The target is a DUF6916 domain-containing protein from Dyadobacter.

Target sequence: MEAYDLSQITSSDFTPYVQQSLEIHFAENVVVQAVLKGVTELNGYSPLERKSFSVELQTIGDHRAHQQGIYRIVHATGKFLDVFMVPIGPDREGMRYEVLFS

Starting minibinder sequence: DEEERRERRRLSAAANIAKDQLQANPLEVDVEEVIDRFIREVRGLPLTDEEIDALADDLREIKEEARRRQ

The two are predicted to dock like this:
């Protein structure tokens, strides 16, 4: 698998994948299907060159609120990214998670 | 609440900085030193000892995987 460089990633790296499926690897044998629900540009308060943005992930068929932490998300192409994510509440399909990029 | 949002952003930034450092130089970096800095940076945030330990273990695994890819 190929890792992304978080220091170079922007919201436009996620925008084409909105509504597409990915995997969240919460543990070695806990792999959950999820959908990239959206990408939101945050206000321009960022001393770093990159604009802050958030990404919302929604698990499918798993309503457990997994503890906030660093987990791997894997796209069908095999590309992956390790990101800190926070559960923000259940919905009909599963649990929603927020990922903040600064 | 703005304070809660600032706390989440601070935690996310600290975690991502630590992870980037471990992945950028996995053969040379001292993982325990990175973890110590991470813990100091997140001092005062509403994290349990269990959550901190889990994040430290995640960081150790991230370095180990990056080392193996060299």
């Amino acid at each position: 698998m190929e890792a992304y460089d978080l220091s170079q990633i922007t919201s436009s790296d996620f925008t084409p994948y909105v509504q597409q499926s990915l995997e969240i690897h919460f543990a070695e044998n806990v792999v959950v299907q999820a959908v990239l629900k959206g990408v939101t540009e945050l206000n321009g308060y960022s001393p770093l060159e990159r604009k802050s943005f958030s990404v919302e992930l929604q698990t499918i068929g798993d309503h457990r609120a997994h503890q906030q932490g660093i987990y791997r998300i894997v796209h069908a192409t095999g590309k992956f990214l390790d990101v800190f994510m926070v559960p923000i509440g259940p919905d009909r399909e599963g649990m929603r998670y927020e990922v903040l990029f600064s | 609440d703005e304070e809660e949002r600032r706390e989440r952003r601070r935690l996310s930034a600290a975690a991502n900085i630590a992870k980037d450092q471990l992945q950028a130089n996995p053969l040379e970096v001292d993982v325990e030193e990175v973890i110590d800095r991470f813990i100091r940076e997140v001092r005062g945030l509403p994290l349990t000892d269990e959550e901190i330990d889990a994040l430290a273990d995640d960081l150790r695994e991230i370095k180990e995987e990056a080392r193996r890819r060299q």

Every structure and outcome here reflects a computed view of the interface, not a laboratory measurement.

The first mutant carries S12F, at a helix 1 serine that only grazes the target's Phe84 and Leu100. The predicted interface is less stable than that of the starting design. The binder has no reliable pose, perhaps because the ring needs more room than this spot offers. The starting design remains the template, the best design so far and the one on which the next swap is made.

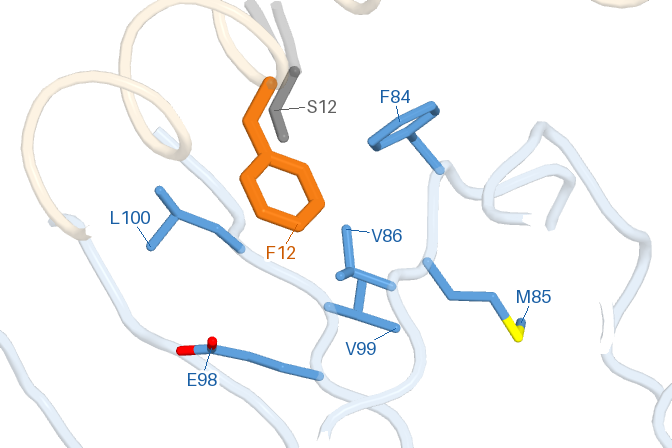
S12F near target Phe84, Val86 and Leu100, with the old side chain gray, the new one orange and target residues blue. Only one of the repeated predictions is pictured each time, with dashes for its possible hydrogen bonds; the description keeps to bonds found in a majority of the models.

K19I replaces a helix 1 lysine lying against the target's Leu6 and Asp82. This mutant is expected to bind far more avidly than the template. Ile19 keeps both neighbors and adds target Ile70, which binder Leu59 now reaches too. A hydrophobic side chain probably fills the space between Leu6 and Ile70 better than a charged one. K19I is carried forward.

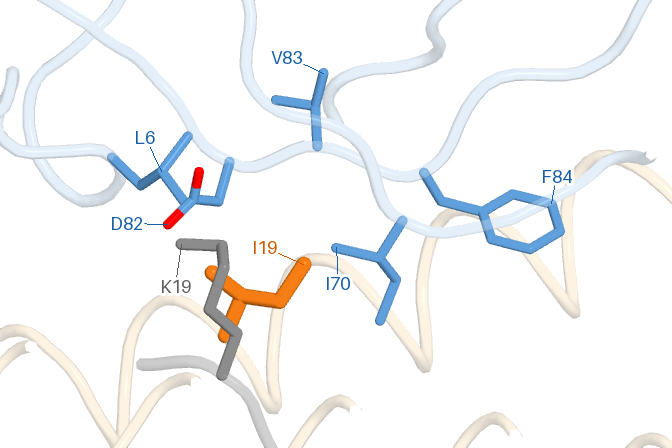
K19I among target Leu6, Ile70 and Asp82.

L59E/E65I alters helix 3, where Leu59 rests on target Ile70 and Glu65 forms a salt bridge with target Arg72, close to the like charge of Asp82. Modelled binding moves sharply downward. The binder cannot be placed with confidence. Putting a charge against Ile70 and removing the salt bridge could each be costly, but their effects cannot be separated, and neither swap is kept.

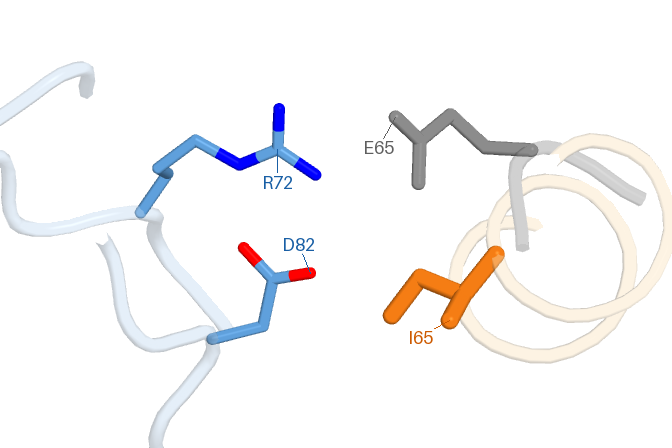
E65I laid onto the earlier design's pose, beside target Arg72 and Asp82.

I19Q puts an amide in place of the isoleucine touching target Leu6, Ile70 and Asp82. The swap seems to leave predicted affinity intact. Gln19 still spans Leu6 and Ile70 and hydrogen-bonds to the Asp82 backbone, while binder Gln23 loses its own bond to Asp82. The position apparently accepts a polar tip if the packing survives. With no clear gain, the template keeps Ile19.

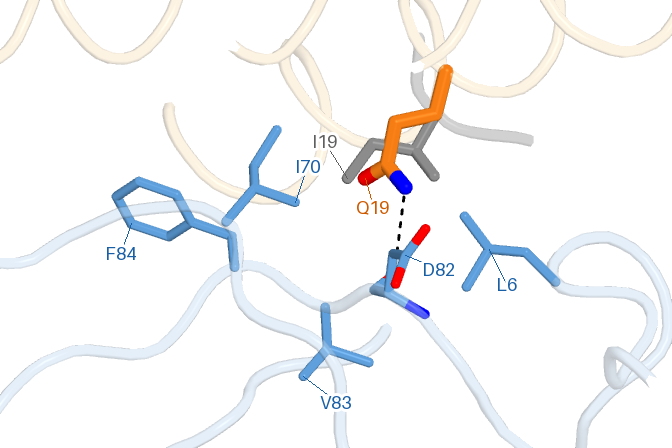
I19Q with target Leu6, Ile70 and Asp82.

I19N sets a shorter amide at the same Leu6, Ile70 and Asp82 site on the target. The interface is predicted to be much less stable. Like glutamine, Asn19 touches Leu6 and bonds to the Asp82 backbone, but it misses Ile70. Lysine missed it too, so reaching Ile70 is probably what distinguishes the favored residues here. Ile19 stays.

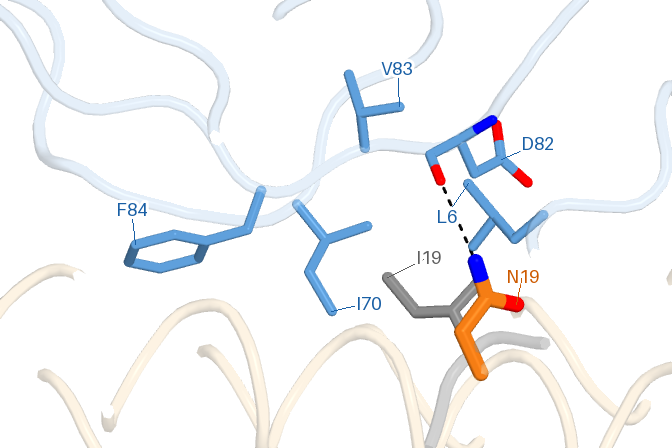
I19N with target Leu6, Ile70 and Asp82.

L11E introduces an acid where a helix 1 leucine leans on target Phe84. The mutant is expected to bind about as avidly as the template. Glu11 still meets the ring, presumably through its methylene groups, which would leave the carboxylate free to face water. The swap is not carried forward.

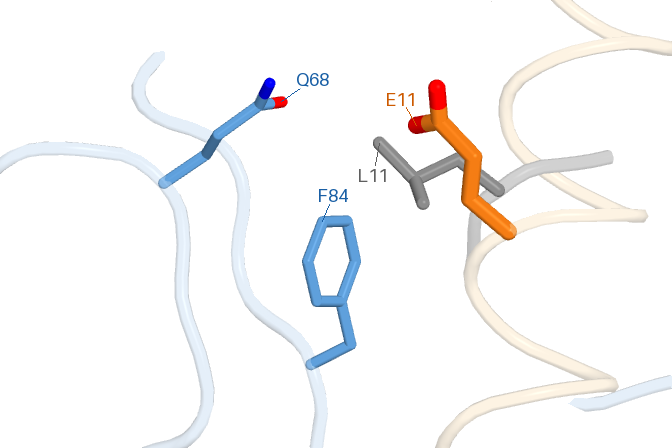
L11E beside target Gln68 and Phe84.

I17R/E51P changes two peripheral residues: Ile17 in helix 1 has no lasting target contact, and Glu51 in helix 3 only brushes target Gln68. Per the model, binding moves upward. Arg17 lies against target Ser102 and hydrogen-bonds to it, while Pro51 finds no regular partner. The pose also shifts, so that binder Arg9 takes over from Arg8 in the salt bridge to target Glu98, and binder Ser12 settles on target Phe84 and bonds to the Leu100 backbone. This reseating may explain the gain, though neither swap can be credited alone. Both enter the template.

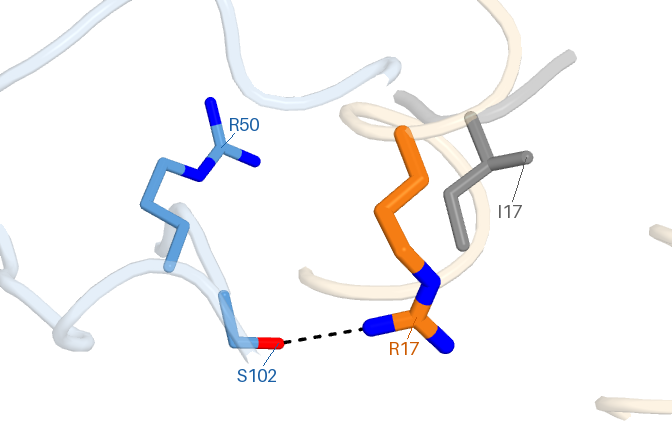
I17R beside target Arg50 and Ser102.

N16F removes a helix 1 asparagine that now hydrogen-bonds to the target backbone at Phe84 and Leu100 and touches Phe84 and Phe101. The swap seems to enhance predicted affinity. Phe16 nestles among target Leu6, Arg50, Phe101 and Ser102, and binder Arg8 regains target Glu98 and adds Ile88. Burying the ring probably outweighs the hydrogen bonds lost here and at binder Ser12 and Arg17. This mutant becomes the template.

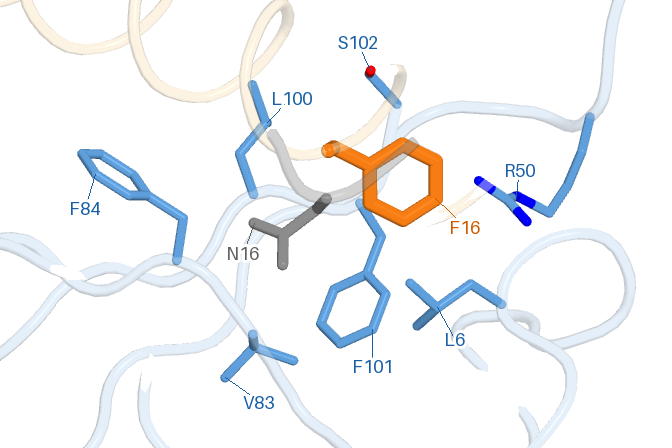
N16F among target Leu6, Arg50, Phe101 and Ser102.

F16I trades that ring, with its contacts to target Leu6, Arg50, Phe101 and Ser102, for a branched aliphatic group. The computed interface is far less stable. Ile16 reaches only Leu6, and binder Arg8 loses its packing against target Ile88 and Glu98. Hydrophobicity alone appears insufficient without the reach and flat face of a ring, so Phe16 is retained.

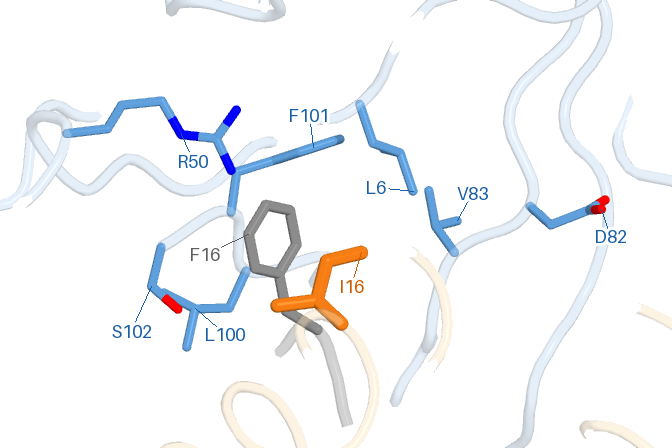
F16I among target Leu6, Arg50, Phe101 and Ser102.

L11H substitutes an imidazole for the leucine resting on target Phe84. This binder is predicted to hold the target less avidly than the template does. His11 makes only glancing contact with target Gln68 and Phe84, suggesting that the rigid, polar ring cannot settle where leucine does. The template is unchanged.

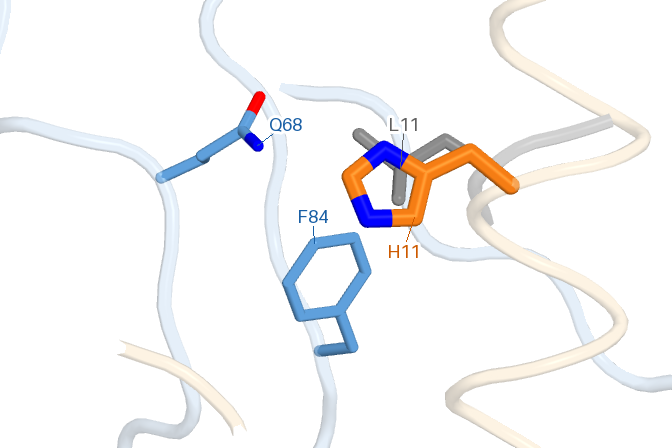
L11H beside target Gln68 and Phe84.

S12F comes up again on the present template, where Ser12 sits directly against target Phe84 and Leu100. Modelled binding falls steeply. Phe12 touches a wider stretch of the target, adding Val86, Glu98 and Val99, but binder Arg8 loses its packing on Val86, Ile88 and Glu98. The ring likely crowds the arginine out, so a residue can gain contacts while the interface as a whole suffers. Ser12 stays.

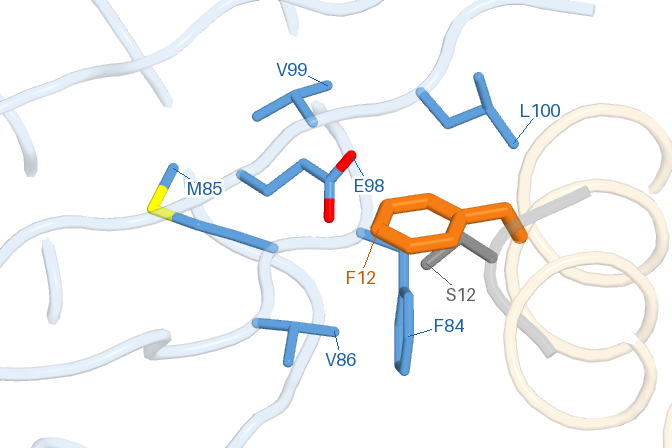
S12F against target Phe84, Val86, Glu98, Val99 and Leu100.

L11T shortens the side chain that meets target Phe84 and gives it a hydroxyl. Predicted affinity seems essentially unchanged. Thr11 maintains the contact, so a small side chain can apparently cover enough of the ring. The template keeps its leucine.

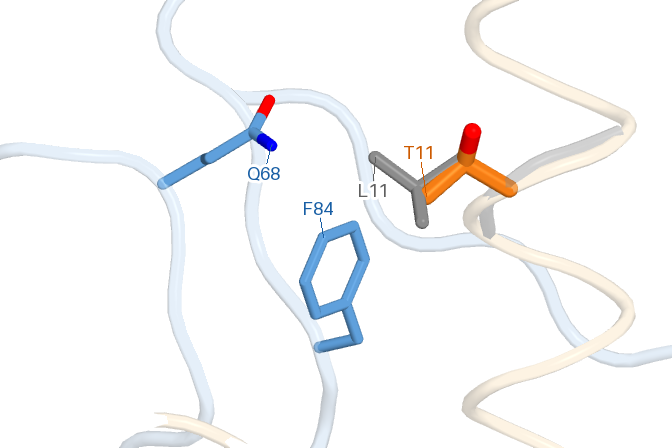
L11T beside target Gln68 and Phe84.

R8M/R69L replaces arginines at opposite ends of the binder sequence. Arg8 lies across target Val86 and Ile88 and pairs with Glu98, whereas Arg69 just skims target Tyr4 and Phe80. The interface is predicted to be considerably less stable. Met8 touches target Gln68 and Val86, without Ile88 or the salt bridge, and Leu69 has no persistent contact. Losing Arg8 is the likelier cause, although no mutant isolates it. Both arginines are retained.

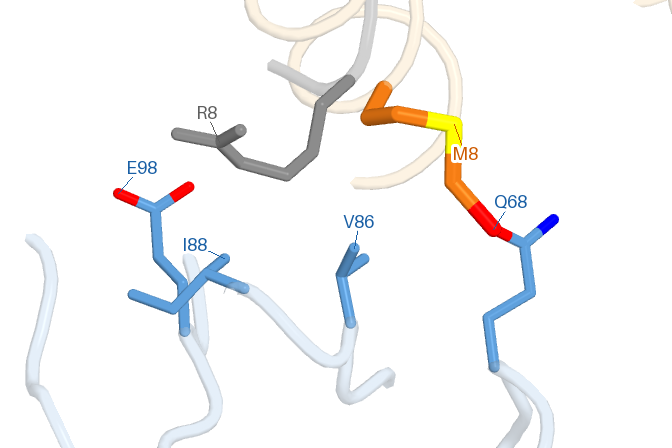
R8M near target Gln68, Val86, Ile88 and Glu98.

P51Q changes a helix 3 proline that has no regular contact with the target. The mutant is expected to bind more avidly than the template. Gln51 does not engage the target either, although binder Gln23 recovers its hydrogen bond to target Asp82. An indirect effect on the helix is possible, but the local contacts do not explain the gain. Gln51 joins the template.

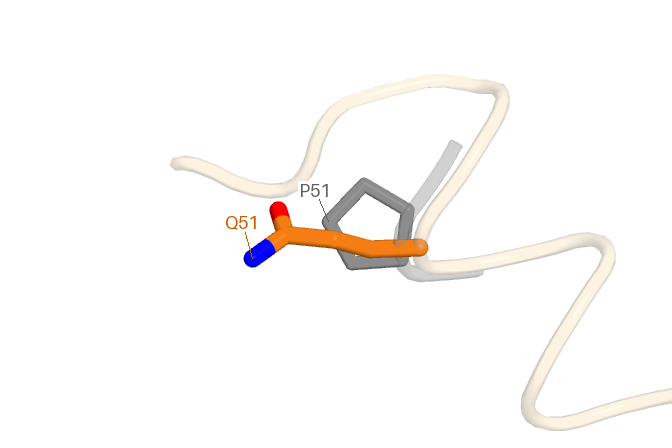
P51Q, with no target residue close enough to be drawn.

F16N restores the original asparagine in place of the ring seated among target Leu6, Arg50, Phe101 and Ser102. Per the model, binding moves a long way downward. Asn16 again bonds to the target backbone at Phe84 and Leu100, but packs only against Phe84. Together with the isoleucine result, this suggests that filling the site matters more than making those bonds. Phe16 remains.

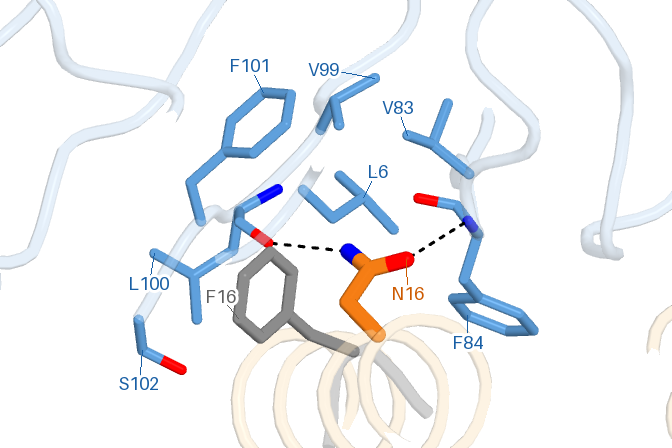
F16N among target Leu6, Phe84, Leu100 and Phe101.

L11R brings a long, positive side chain to the leucine's place on target Phe84. The swap seems to diminish predicted affinity greatly, and it is not kept. No dependable pose emerges, so any reason is tentative. Since glutamate was tolerated on an earlier template, the trouble may be bulk or positive charge on an already arginine-rich helix, more than polarity itself.

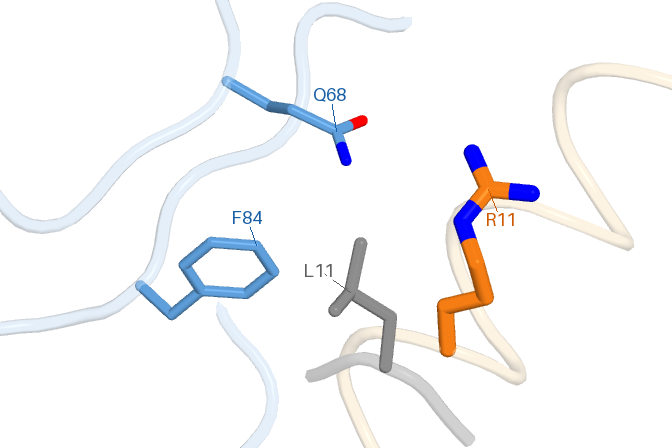
L11R beside target Gln68 and Phe84.

L11F/A13V enlarges both the leucine on target Phe84 and a helix 1 alanine at the fringe of target Leu100 and Ser102. The modelled interface is much less stable. Phe11 contacts target Gln68 and Phe84, while Val13 stays marginal. Binder Arg8 and Arg9 lose packing against target Glu98, and binder Gln23 loses its bond to Asp82. Extra bulk at either position may unseat helix 1, and neither swap is carried forward.

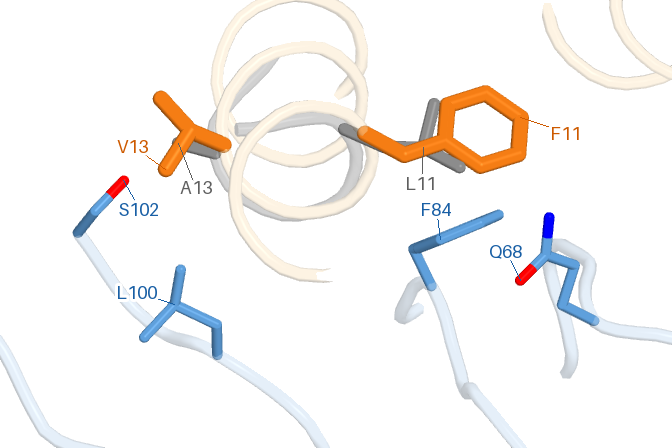
L11F/A13V with target Gln68, Phe84, Leu100 and Ser102.

L11I exchanges the leucine on target Phe84 for its beta-branched isomer. The mutant is predicted to bind less avidly than the template. Ile11 still touches Phe84, but binder Arg8 and Arg9 lose packing on target Glu98, and Arg9 also leaves Leu100. A subtle shift of the helix may be responsible, though branching alone cannot be, since threonine is tolerated. Leu11 stays.

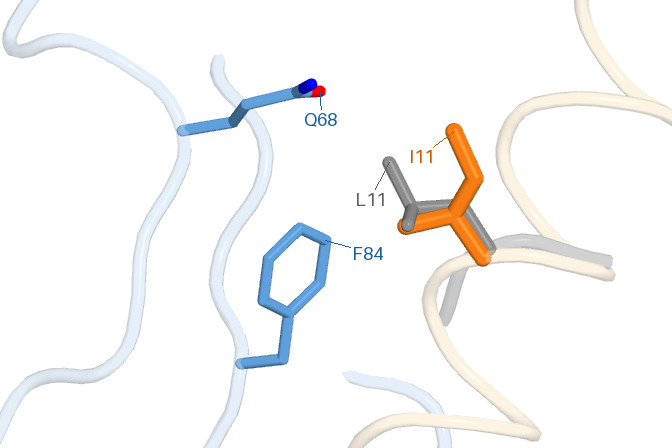
L11I beside target Gln68 and Phe84.

The best design overall is the template that emerges from P51Q, which carries N16F/I17R/K19I/E51Q relative to the start. It is predicted to bind far better than the starting design, and its interface is modelled with confidence.

Final sequence: DEEERRERRRLSAAAFRAIDQLQANPLEVDVEEVIDRFIREVRGLPLTDEQIDALADDLREIKEEARRRQ

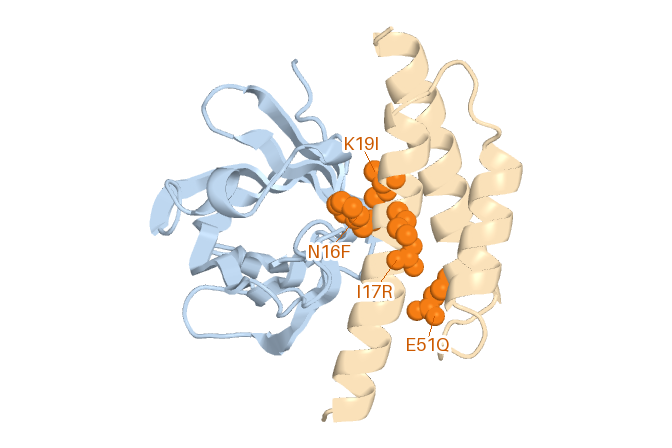
The whole final complex, with the target pale blue, the binder pale orange and the side chains that differ from the start as orange spheres.

The predictions favor a binder that covers the target's hydrophobic strand residues, especially Ile70 and Phe84, with helices 1 and 3. On helix 1, position 16 does best with an aromatic ring reaching target Leu6, Arg50, Phe101 and Ser102. Position 19 needs a side chain that reaches target Ile70, as isoleucine and glutamine do. Position 12 should stay small against target Phe84 and Leu100, leaving room for binder Arg8 and Arg9 to pair with target Glu98. Position 11 is selective about how it meets Phe84: leucine, threonine and, on an earlier template, glutamate all serve, while histidine, isoleucine and especially arginine fare worse.

On helix 3, the favored design places Leu55 on target Phe84, gathers Asp58, Leu59 and Ile62 around target Ile70, and pairs Glu65 with target Arg72. Glutamine is preferred to proline at binder position 51, even without direct contact. The predictions argue against a bulky ring at 12, a smaller residue at 16, and lysine or asparagine at 19. With less certainty, because those swaps came in pairs, they also argue against charging position 59 or giving up the salt bridges of binder Arg8 and Glu65.